Researcher: The target is a MerR family transcriptional regulator from Faecousia, possibly just one domain of it: MSERITLAQLAAISMLTERTLRSYLKRGLLAGEKTPGGWRFTAEQTAAFLALPQVCSASNARRNAVAEDFIQRRMDTTGQLCAVLDLPVAAAELCRTVAALAAEHGVTMAFSGDAALSRVTLRGPAQDVLAALQALSVYFPGKSCRISG

The starting binder is a nanobody: QVQLVESGGGLVQAGGSLRLSCAVSGRTSSDAAMGWFRQAPGKEREFVAGINGLINFIYVADSAKGRFTISRDNAKNSVYLQMDSLKPEDTALYYCAASRDPLRGRVRDEEVFDYWGQGTQVTVSS

A model of the two together, with the target as the first chain:
Amino acid sequence: MSERITLAQLAAISMLTERTLRSYLKRGLLAGEKTPGGWRFTAEQTAAFLALPQVCSASNARRNAVAEDFIQRRMDTTGQLCAVLDLPVAAAELCRTVAALAAEHGVTMAFSGDAALSRVTLRGPAQDVLAALQALSVYFPGKSCRISG
Amino acid sequence: QVQLVESGGGLVQAGGSLRLSCAVSGRTSSDAAMGWFRQAPGKEREFVAGINGLINFIYVADSAKGRFTISRDNAKNSVYLQMDSLKPEDTALYYCAASRDPLRGRVRDEEVFDYWGQGTQVTVSS
Repeated sequence: MSERITLAQLAAISMLTERTLRSYLKRGLLAGEKTPGGWRFTAEQTAAFLALPQVCSASNARRNAVAEDFIQRRMDTTGQLCAVLDLPVAAAELCRTVAALAAEHGVTMAFSGDAALSRVTLRGPAQDVLAALQALSVYFPGKSCRISG
Repeated sequence: QVQLVESGGGLVQAGGSLRLSCAVSGRTSSDAAMGWFRQAPGKEREFVAGINGLINFIYVADSAKGRFTISRDNAKNSVYLQMDSLKPEDTALYYCAASRDPLRGRVRDEEVFDYWGQGTQVTVSS
């Protein structure tokens, strides 16, 4: 059985608005299933959409800005936490979890990756970010030390 | 076809405890969300507690925090609400709710639930 995410969840992980996503649906560039409860997207449909060059271009600056705005203090950073986490999990596998975390914890989230690695950026009130990180800890690798190239 | 049947309601004195049960018939995903809502006479239905099964996230409304505990037993296809330190303002008809799919939003948002039970009455006397 396929597990599916909502339009709001896709907006969160793509860094695009729901209005923009509806435009992509109308133009046929985003595939999904319209249900009585709204639009639904499989992990495969989500991954294919996020891989489109125009989507990557539209979302890259927004993804980069999540951490950069925090570092450069273009926002109020008092009591806030910004974390960048690389996980050895395929982006297609992790996308539903990231979408659910963004919704439940109310944190700003940027997400990217490929078949081998996912990068998750979380920013928000420190207590909320810590709770979201705890939820992701099931994906943390063991005590092995890794040197990224 | 998914159906939800609540039980365990009743009359209890303030300070007492009750355990509500929700028996789920039919097939649901273990990742689906389950929740408890309540409606007092003359008031709108409000969220009490919920489980987002996809991420094992539990949220409890501020009015119930520290007093109510939600739990799920997937083997028995059941959801429970343990209510302790009950107050007269907890008097309401309590509903169990479930989503068809893994939750598209927050467990506290009523519109994300597709299936609803008939409710079980909880009455707390002073």

Where does it sit?

Modeller: The structures and binding outcomes here are all predictions, with no measurements behind them. Numbering runs sequentially along each chain, without an antibody scheme. The site centres on the target's helical stretch from R96 to H105. In the binder's CDR2, L54, I55 and F57 lie against it, and N52 hydrogen-bonds to target E104. CDR3 also meets E104 and reaches target E3, T6 and Q9.

Researcher: Does L54M/I55L/P102G/V107T make a better or a worse binder?

Modeller: A worse one, by prediction, so the start remains the parent. There, binder I55 fits against target T97, A100, L101 and E104, while L54 meets target R96. The variant has no reliable pose. Reshaping that nonpolar patch may matter, but the CDR3 swaps could equally be responsible.

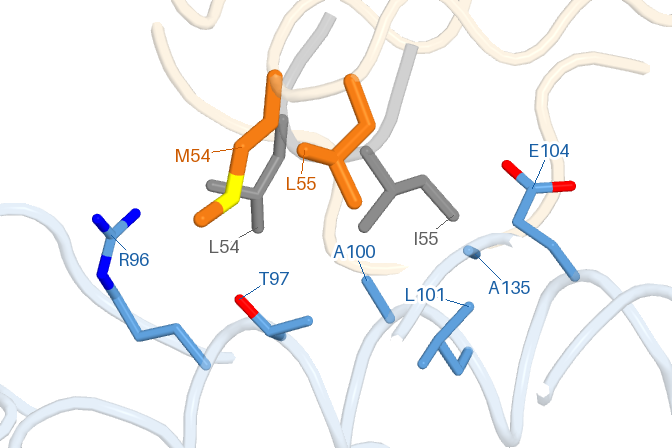
I55L and L54M overlaid on the parent's pose by target R96, T97, A100, L101 and E104, with old side chains gray, new ones orange and target residues blue. Each close-up shows one of several predicted models, with close polar atoms joined by dashes; a bond that most other predictions lack is treated as absent in the text.

Researcher: How would you tag G105L: better, worse or tie?

Modeller: Worse, as modelled. Binder G105 only grazes target Q9 and E104, and with leucine the binder cannot be placed confidently. The loop may need glycine's small size or backbone freedom.

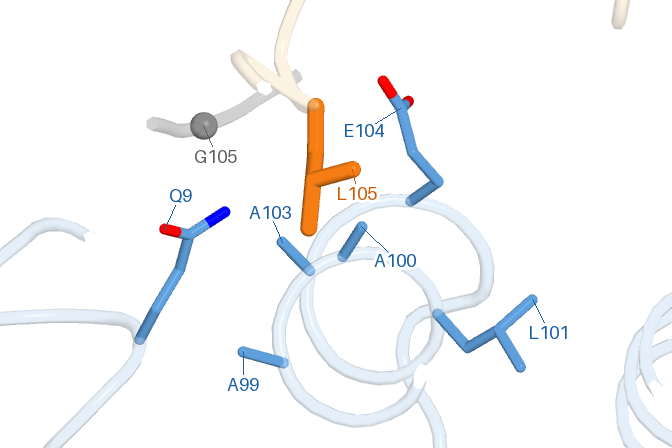
G105L overlaid on the parent's pose near target Q9, A100 and E104.

Researcher: Does R106Y help or hurt?

Modeller: It is predicted to hurt. Binder R106 rests against target A103 and E104, and tyrosine leaves no dependable pose. A flexible, positive side chain probably suits that acidic neighbourhood better than a neutral ring.

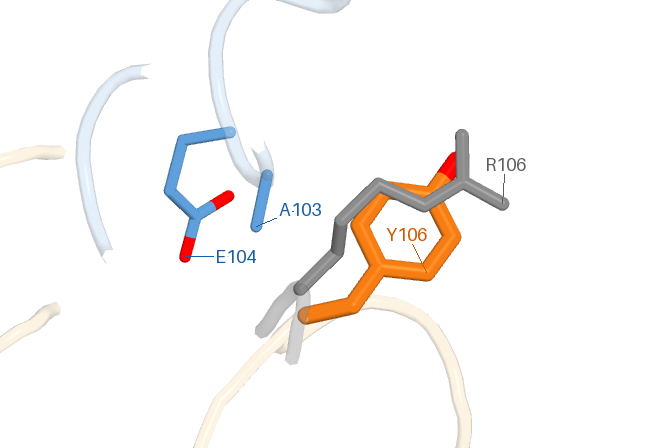
R106Y overlaid on the parent's pose beside target A103 and E104.

Researcher: What's N52V/F57L/R104K/G105S likely to do to binding?

Modeller: It is expected to diminish it, and the pose becomes uncertain. Valine cannot make the side-chain hydrogen bond from binder N52 to target E104, and leucine offers less surface than F57 to target E104 and H105. Neither loss is separated from the CDR3 swaps.

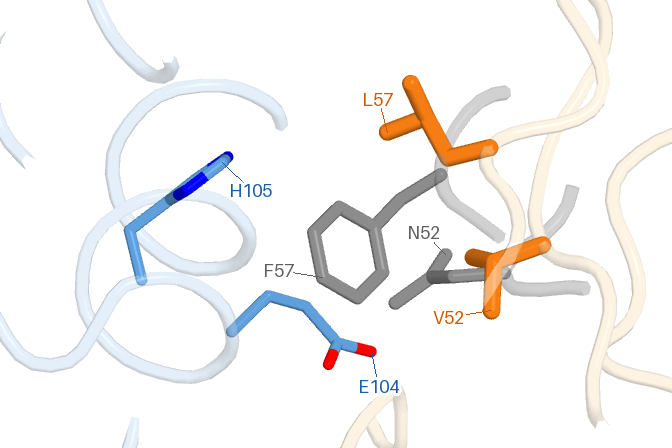
F57L and N52V overlaid on the parent's pose beside target E104 and H105.

Researcher: Before I put L103A on the order sheet, does it hurt binding?

Modeller: No, it is predicted to help, and this design becomes the parent. Binder L103 has a backbone hydrogen bond to target Q9, whereas the alanine sits against target R96. Binder D101 also gains a salt bridge to R96, so the smaller side chain may let the loop settle differently.

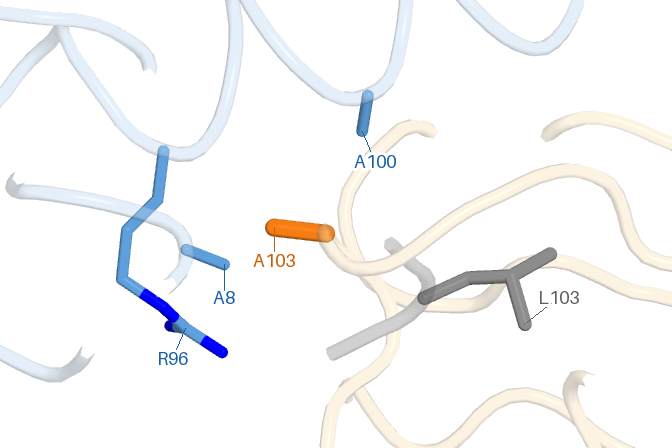
L103A, with the old binder overlaid on the new pose, near target A8, R96 and A100.

Researcher: If we swap in D101E, does the binder hold on any differently?

Modeller: Yes, its predicted hold is far weaker. Binder D101 pairs with target R96, but the glutamate design has no convincing pose. The charge is unchanged, so the extra methylene seems poorly accommodated in this parent.

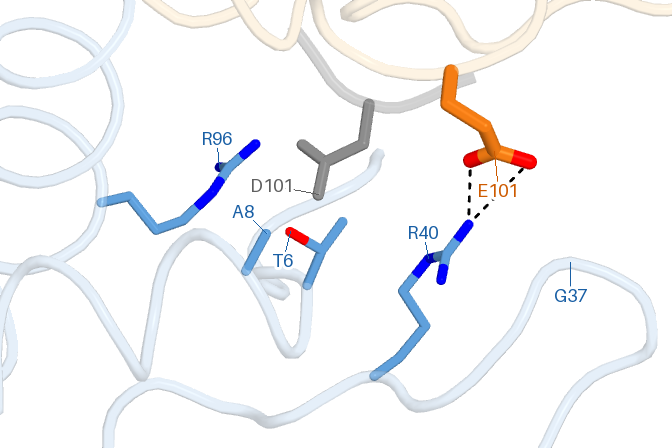
D101E with target T6, A8, G37, R40 and R96.

Researcher: Is A32G/R100H/R106K/V107I a better or a worse binder?

Modeller: A better one in the prediction, and all four swaps carry forward. Where binder R100 only brushes target G37, histidine packs against it and adds a backbone hydrogen bond to target R40. Binder K106 and I107 stay on target E104, and position 32 has no steady contact either way. Target R96 changes partners from binder D101 to D31, while D101 engages target T6 and A8. Binder N52 and R108 lose hydrogen bonds to target E104. No single swap can be credited.

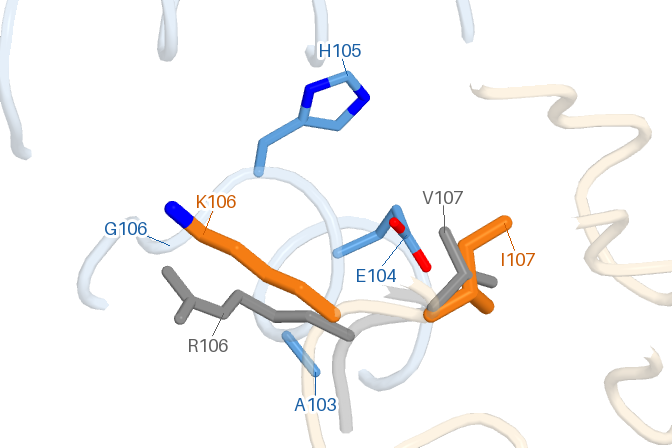
R106K and V107I beside target A103, E104, H105 and G106.

Researcher: And D101E on this parent: better, worse or tie?

Modeller: Far worse, as computed. Binder D101 now hydrogen-bonds to target T6 and the backbone of A8, and glutamate again yields no trustworthy pose. Hydrogen bonds depend on geometry, which a longer side chain may upset here.

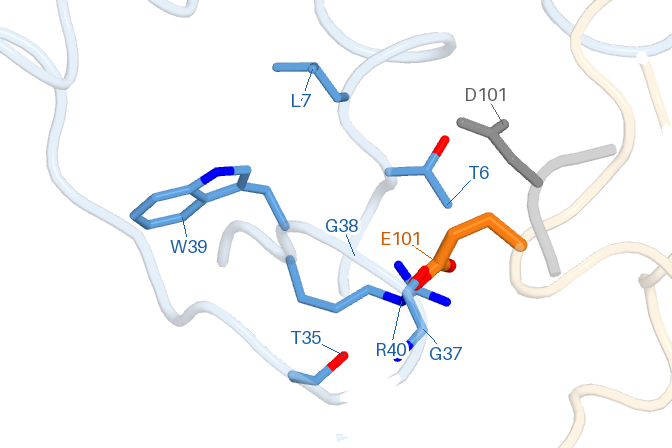
D101E overlaid on the parent's pose near target T6, L7, G37 and R40.

Researcher: Does A33K help or hurt?

Modeller: It hurts predicted binding. Binder A33 has no steady contact, while lysine forms a salt bridge with target E104, and binder N52 regains its hydrogen bond there. However, binder L54 leaves target A100, and binder H100 and D101 lose their hydrogen bonds to target R40 and A8, respectively. Those losses may outweigh the new pairing in this setting.

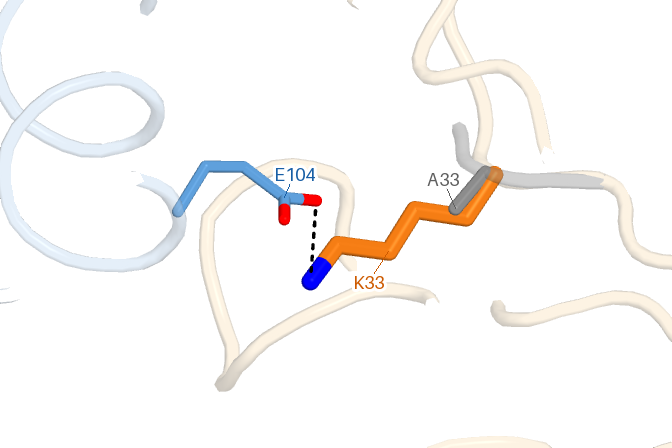
A33K, with the old binder overlaid on the new pose, beside target E104.

Researcher: What's H100Y/P102F/R104V/G105I likely to do?

Modeller: It is expected to diminish binding greatly, with no clear pose. Binder H100 contacts target G37 and R40, while the other three positions only skim the target. Added bulk at 100, 102 and 105 may crowd the loop, though the effects cannot be separated.

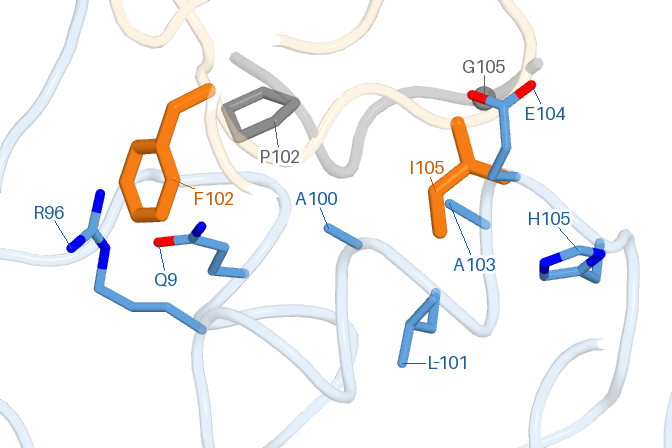
G105I and P102F overlaid on the parent's pose near target Q9, A100, A103 and E104.

Researcher: Before I order D109Y, does it hurt binding?

Modeller: Yes, predicted binding suffers badly. Neither side chain at binder position 109 touches the target steadily, yet binder H100 loses its backbone hydrogen bond to target R40, and D101 loses its contacts with target A8. Direct contacts don't explain this; an effect on CDR3's shape is possible.

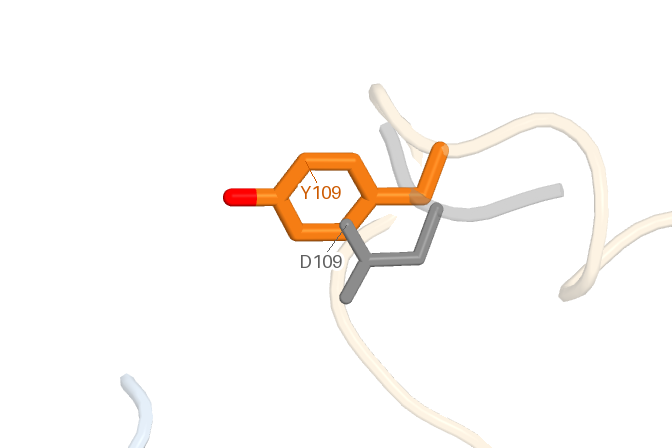
D109Y, with no target residue close enough to draw.

Researcher: With D31E/A33K/D101E, does the binder hold on any differently?

Modeller: Yes, it is predicted to hold on better, and it becomes the parent. Binder E31 keeps the salt bridge to target R96, K33 adds one to target E104, and N52 again bonds to E104. Binder E101 keeps the hydrogen bond to target T6 and the packing on T6 and A8. It gives up the bond to A8's backbone, but also sheds a like-charge approach to target E18. Other contacts go too, including binder H100's bond to target R40.

A33K and D101E each lose alone on the same parent, so the swaps appear to depend on one another. Perhaps E31's longer reach accommodates the other two, but no design isolates D31E.

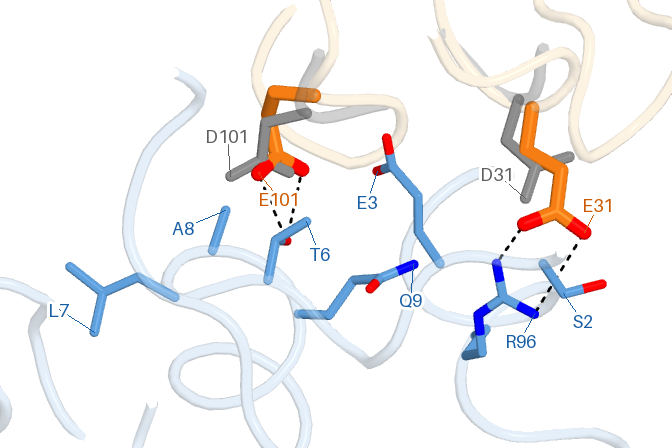
D101E and D31E with target T6, A8, Q9 and R96.

Researcher: Does S29Y/E31D/P102A/R104Y make a better or a worse binder?

Modeller: A worse one, as modelled, with a shifted pose. In the parent, binder R104 forms a salt bridge with target E18; tyrosine keeps only the packing on target A8. Binder D31 no longer holds target R96, and K33 loses target E104. Positions 29 and 102 make little or no contact either way, so the lost charge pairs are a plausible cause.

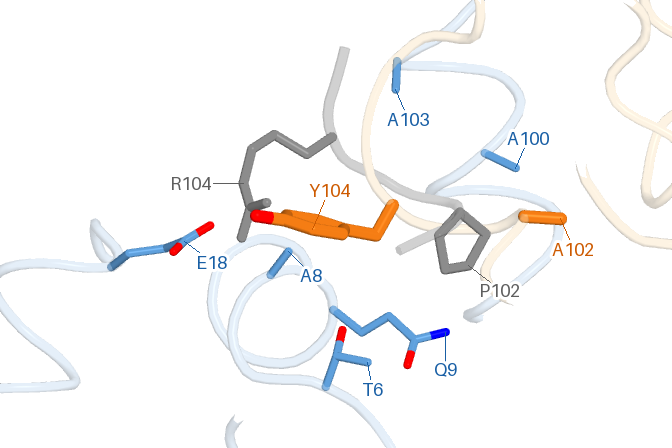
R104Y and P102A near target T6, A8, Q9, E18 and A100.

Researcher: Better, worse or tie for H100N/E101G/P102K/G105E?

Modeller: Far worse by prediction, without a settled pose. Glycine removes the side chain that binder E101 presents to target T6 and A8, and glutamate at binder 105 would put negative charge near target E104. Either could contribute, as could the other swaps.

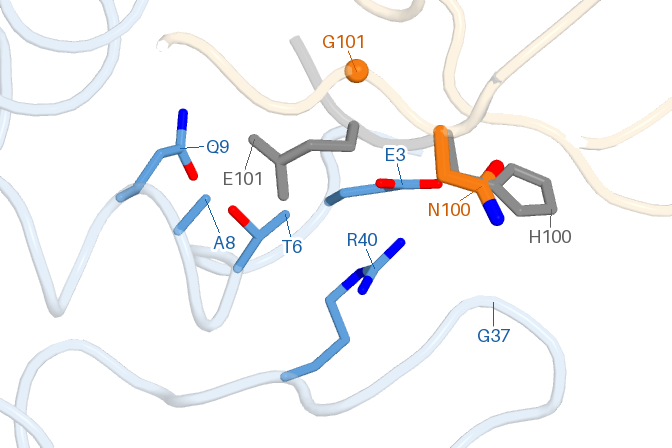
E101G and H100N overlaid on the parent's pose near target T6, A8, G37 and R40.

Researcher: Does P102G/R104F/G105N/I107G help or hurt?

Modeller: It is predicted to hurt severely, and no reliable pose emerges. Phenylalanine cannot replace binder R104's salt bridge to target E18, and I107G removes a side chain lying on target E104. The new glycines may also loosen CDR3.

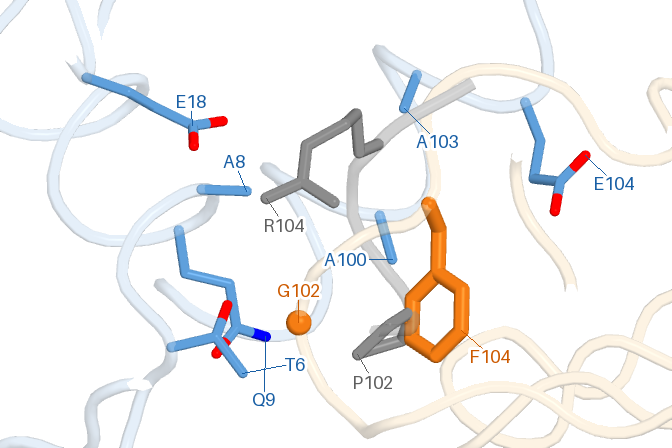
R104F and P102G overlaid on the parent's pose near target T6, A8, Q9 and E18.

Researcher: What's H100R/E101N/A103L/K106R likely to do to binding?

Modeller: It is expected to diminish it sharply. The pose shifts: binder positions 100 and 101 leave target G37, T6 and A8 for target E3, and binder R104 loses target E18. Binder 106 stays on target E104. At binder 103, alanine touches target Q9 and A99, while leucine meets target I5, R96 and A100 and makes a backbone hydrogen bond to Q9. That broader packing apparently fails to repay the losses.

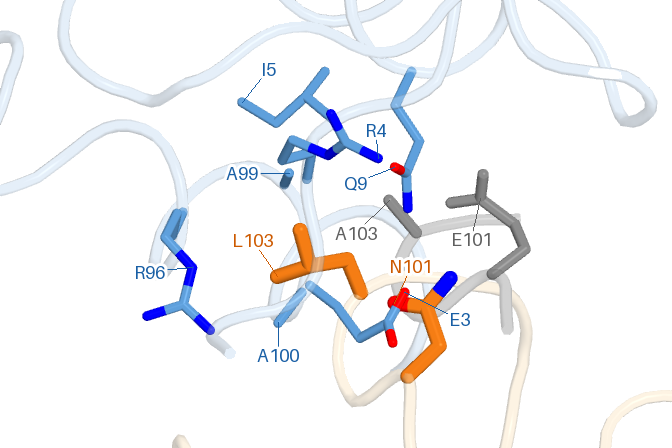
A103L and E101N with target E3, I5, Q9, R96 and A100.

Researcher: Before A103S/G105L/K106R goes on the order sheet, does it hurt?

Modeller: Yes, modelled binding suffers greatly, and the placement is unresolved. Serine makes binder 103 polar where it meets target Q9 and A99, while K106R keeps the positive charge beside target E104. G105L is a suspect because it also loses alone, although on the starting design.

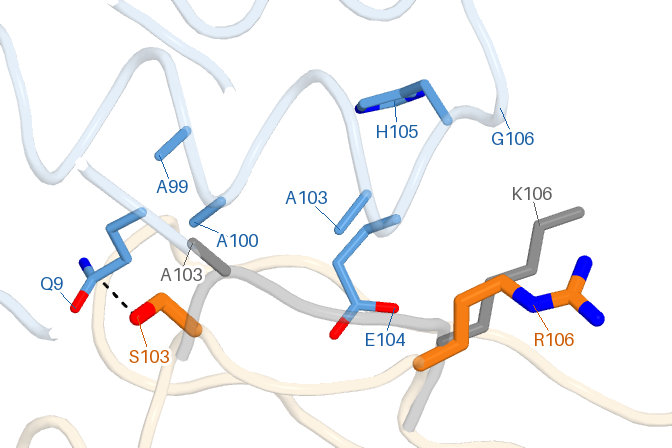
A103S and K106R near target Q9, A99 and E104.

Researcher: If we swap in I55E/F57W/G105A, does the hold change?

Modeller: Yes, it is predicted to be far weaker, with no credible pose. I55E would push a negative charge against target A100 and L101, next to acidic E104. F57W enlarges the ring against target E104 and H105, and G105A replaces the loop's glycine. The charge looks costly, but its effect is not isolated.

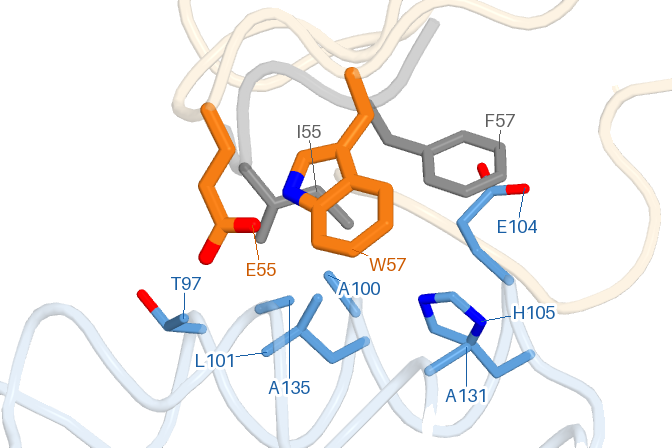
F57W and I55E overlaid on the parent's pose beside target T97, A100, L101, E104 and H105.

Researcher: Which design is best overall?

Modeller: The one carrying D31E/A32G/A33K/R100H/D101E/L103A/R106K/V107I. It is predicted to bind far better than the start, with moderate confidence in its interface. Its sequence is: QVQLVESGGGLVQAGGSLRLSCAVSGRTSSEGKMGWFRQAPGKEREFVAGINGLINFIYVADSAKGRFTISRDNAKNSVYLQMDSLKPEDTALYYCAASHEPARGKIRDEEVFDYWGQGTQVTVSS

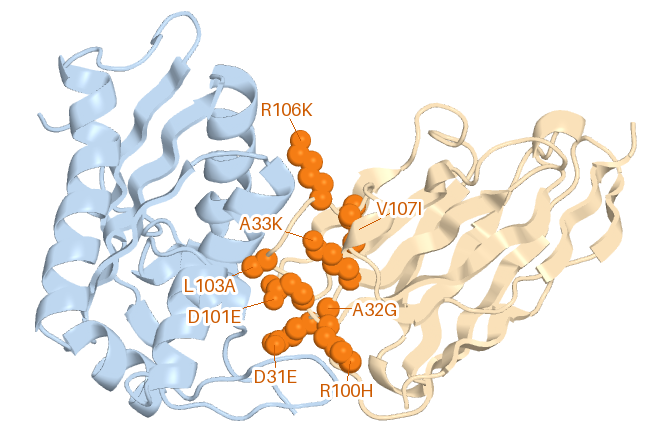
The final complex, with the target pale blue, the binder pale orange and side chains that differ from the start as orange spheres.

Researcher: What does this target want from a binder?

Modeller: The predictions favor a nonpolar patch surrounded by complementary charges. Binder L54, I55 and F57 cover the target helix. Target E104 is the hub, receiving a salt bridge from binder K33, a hydrogen bond from N52, packing from K106 and a backbone hydrogen bond from I107. An acidic side chain at binder 31 pairs with target R96, and arginine at binder 104 with target E18.

In CDR3, they favor a small alanine at 103, glycine at 105, histidine at 100 against target G37, and an acidic hydrogen-bond acceptor at 101 against target T6. Binder E101 and K33 are favored only when combined with each other and E31.

They disfavor bulk at binder 105, tyrosine at 106, and tyrosine at 109 despite its lack of steady contact. Charge at 55 and loss of arginine at 104 also look unfavorable, though that evidence comes only from combined swaps.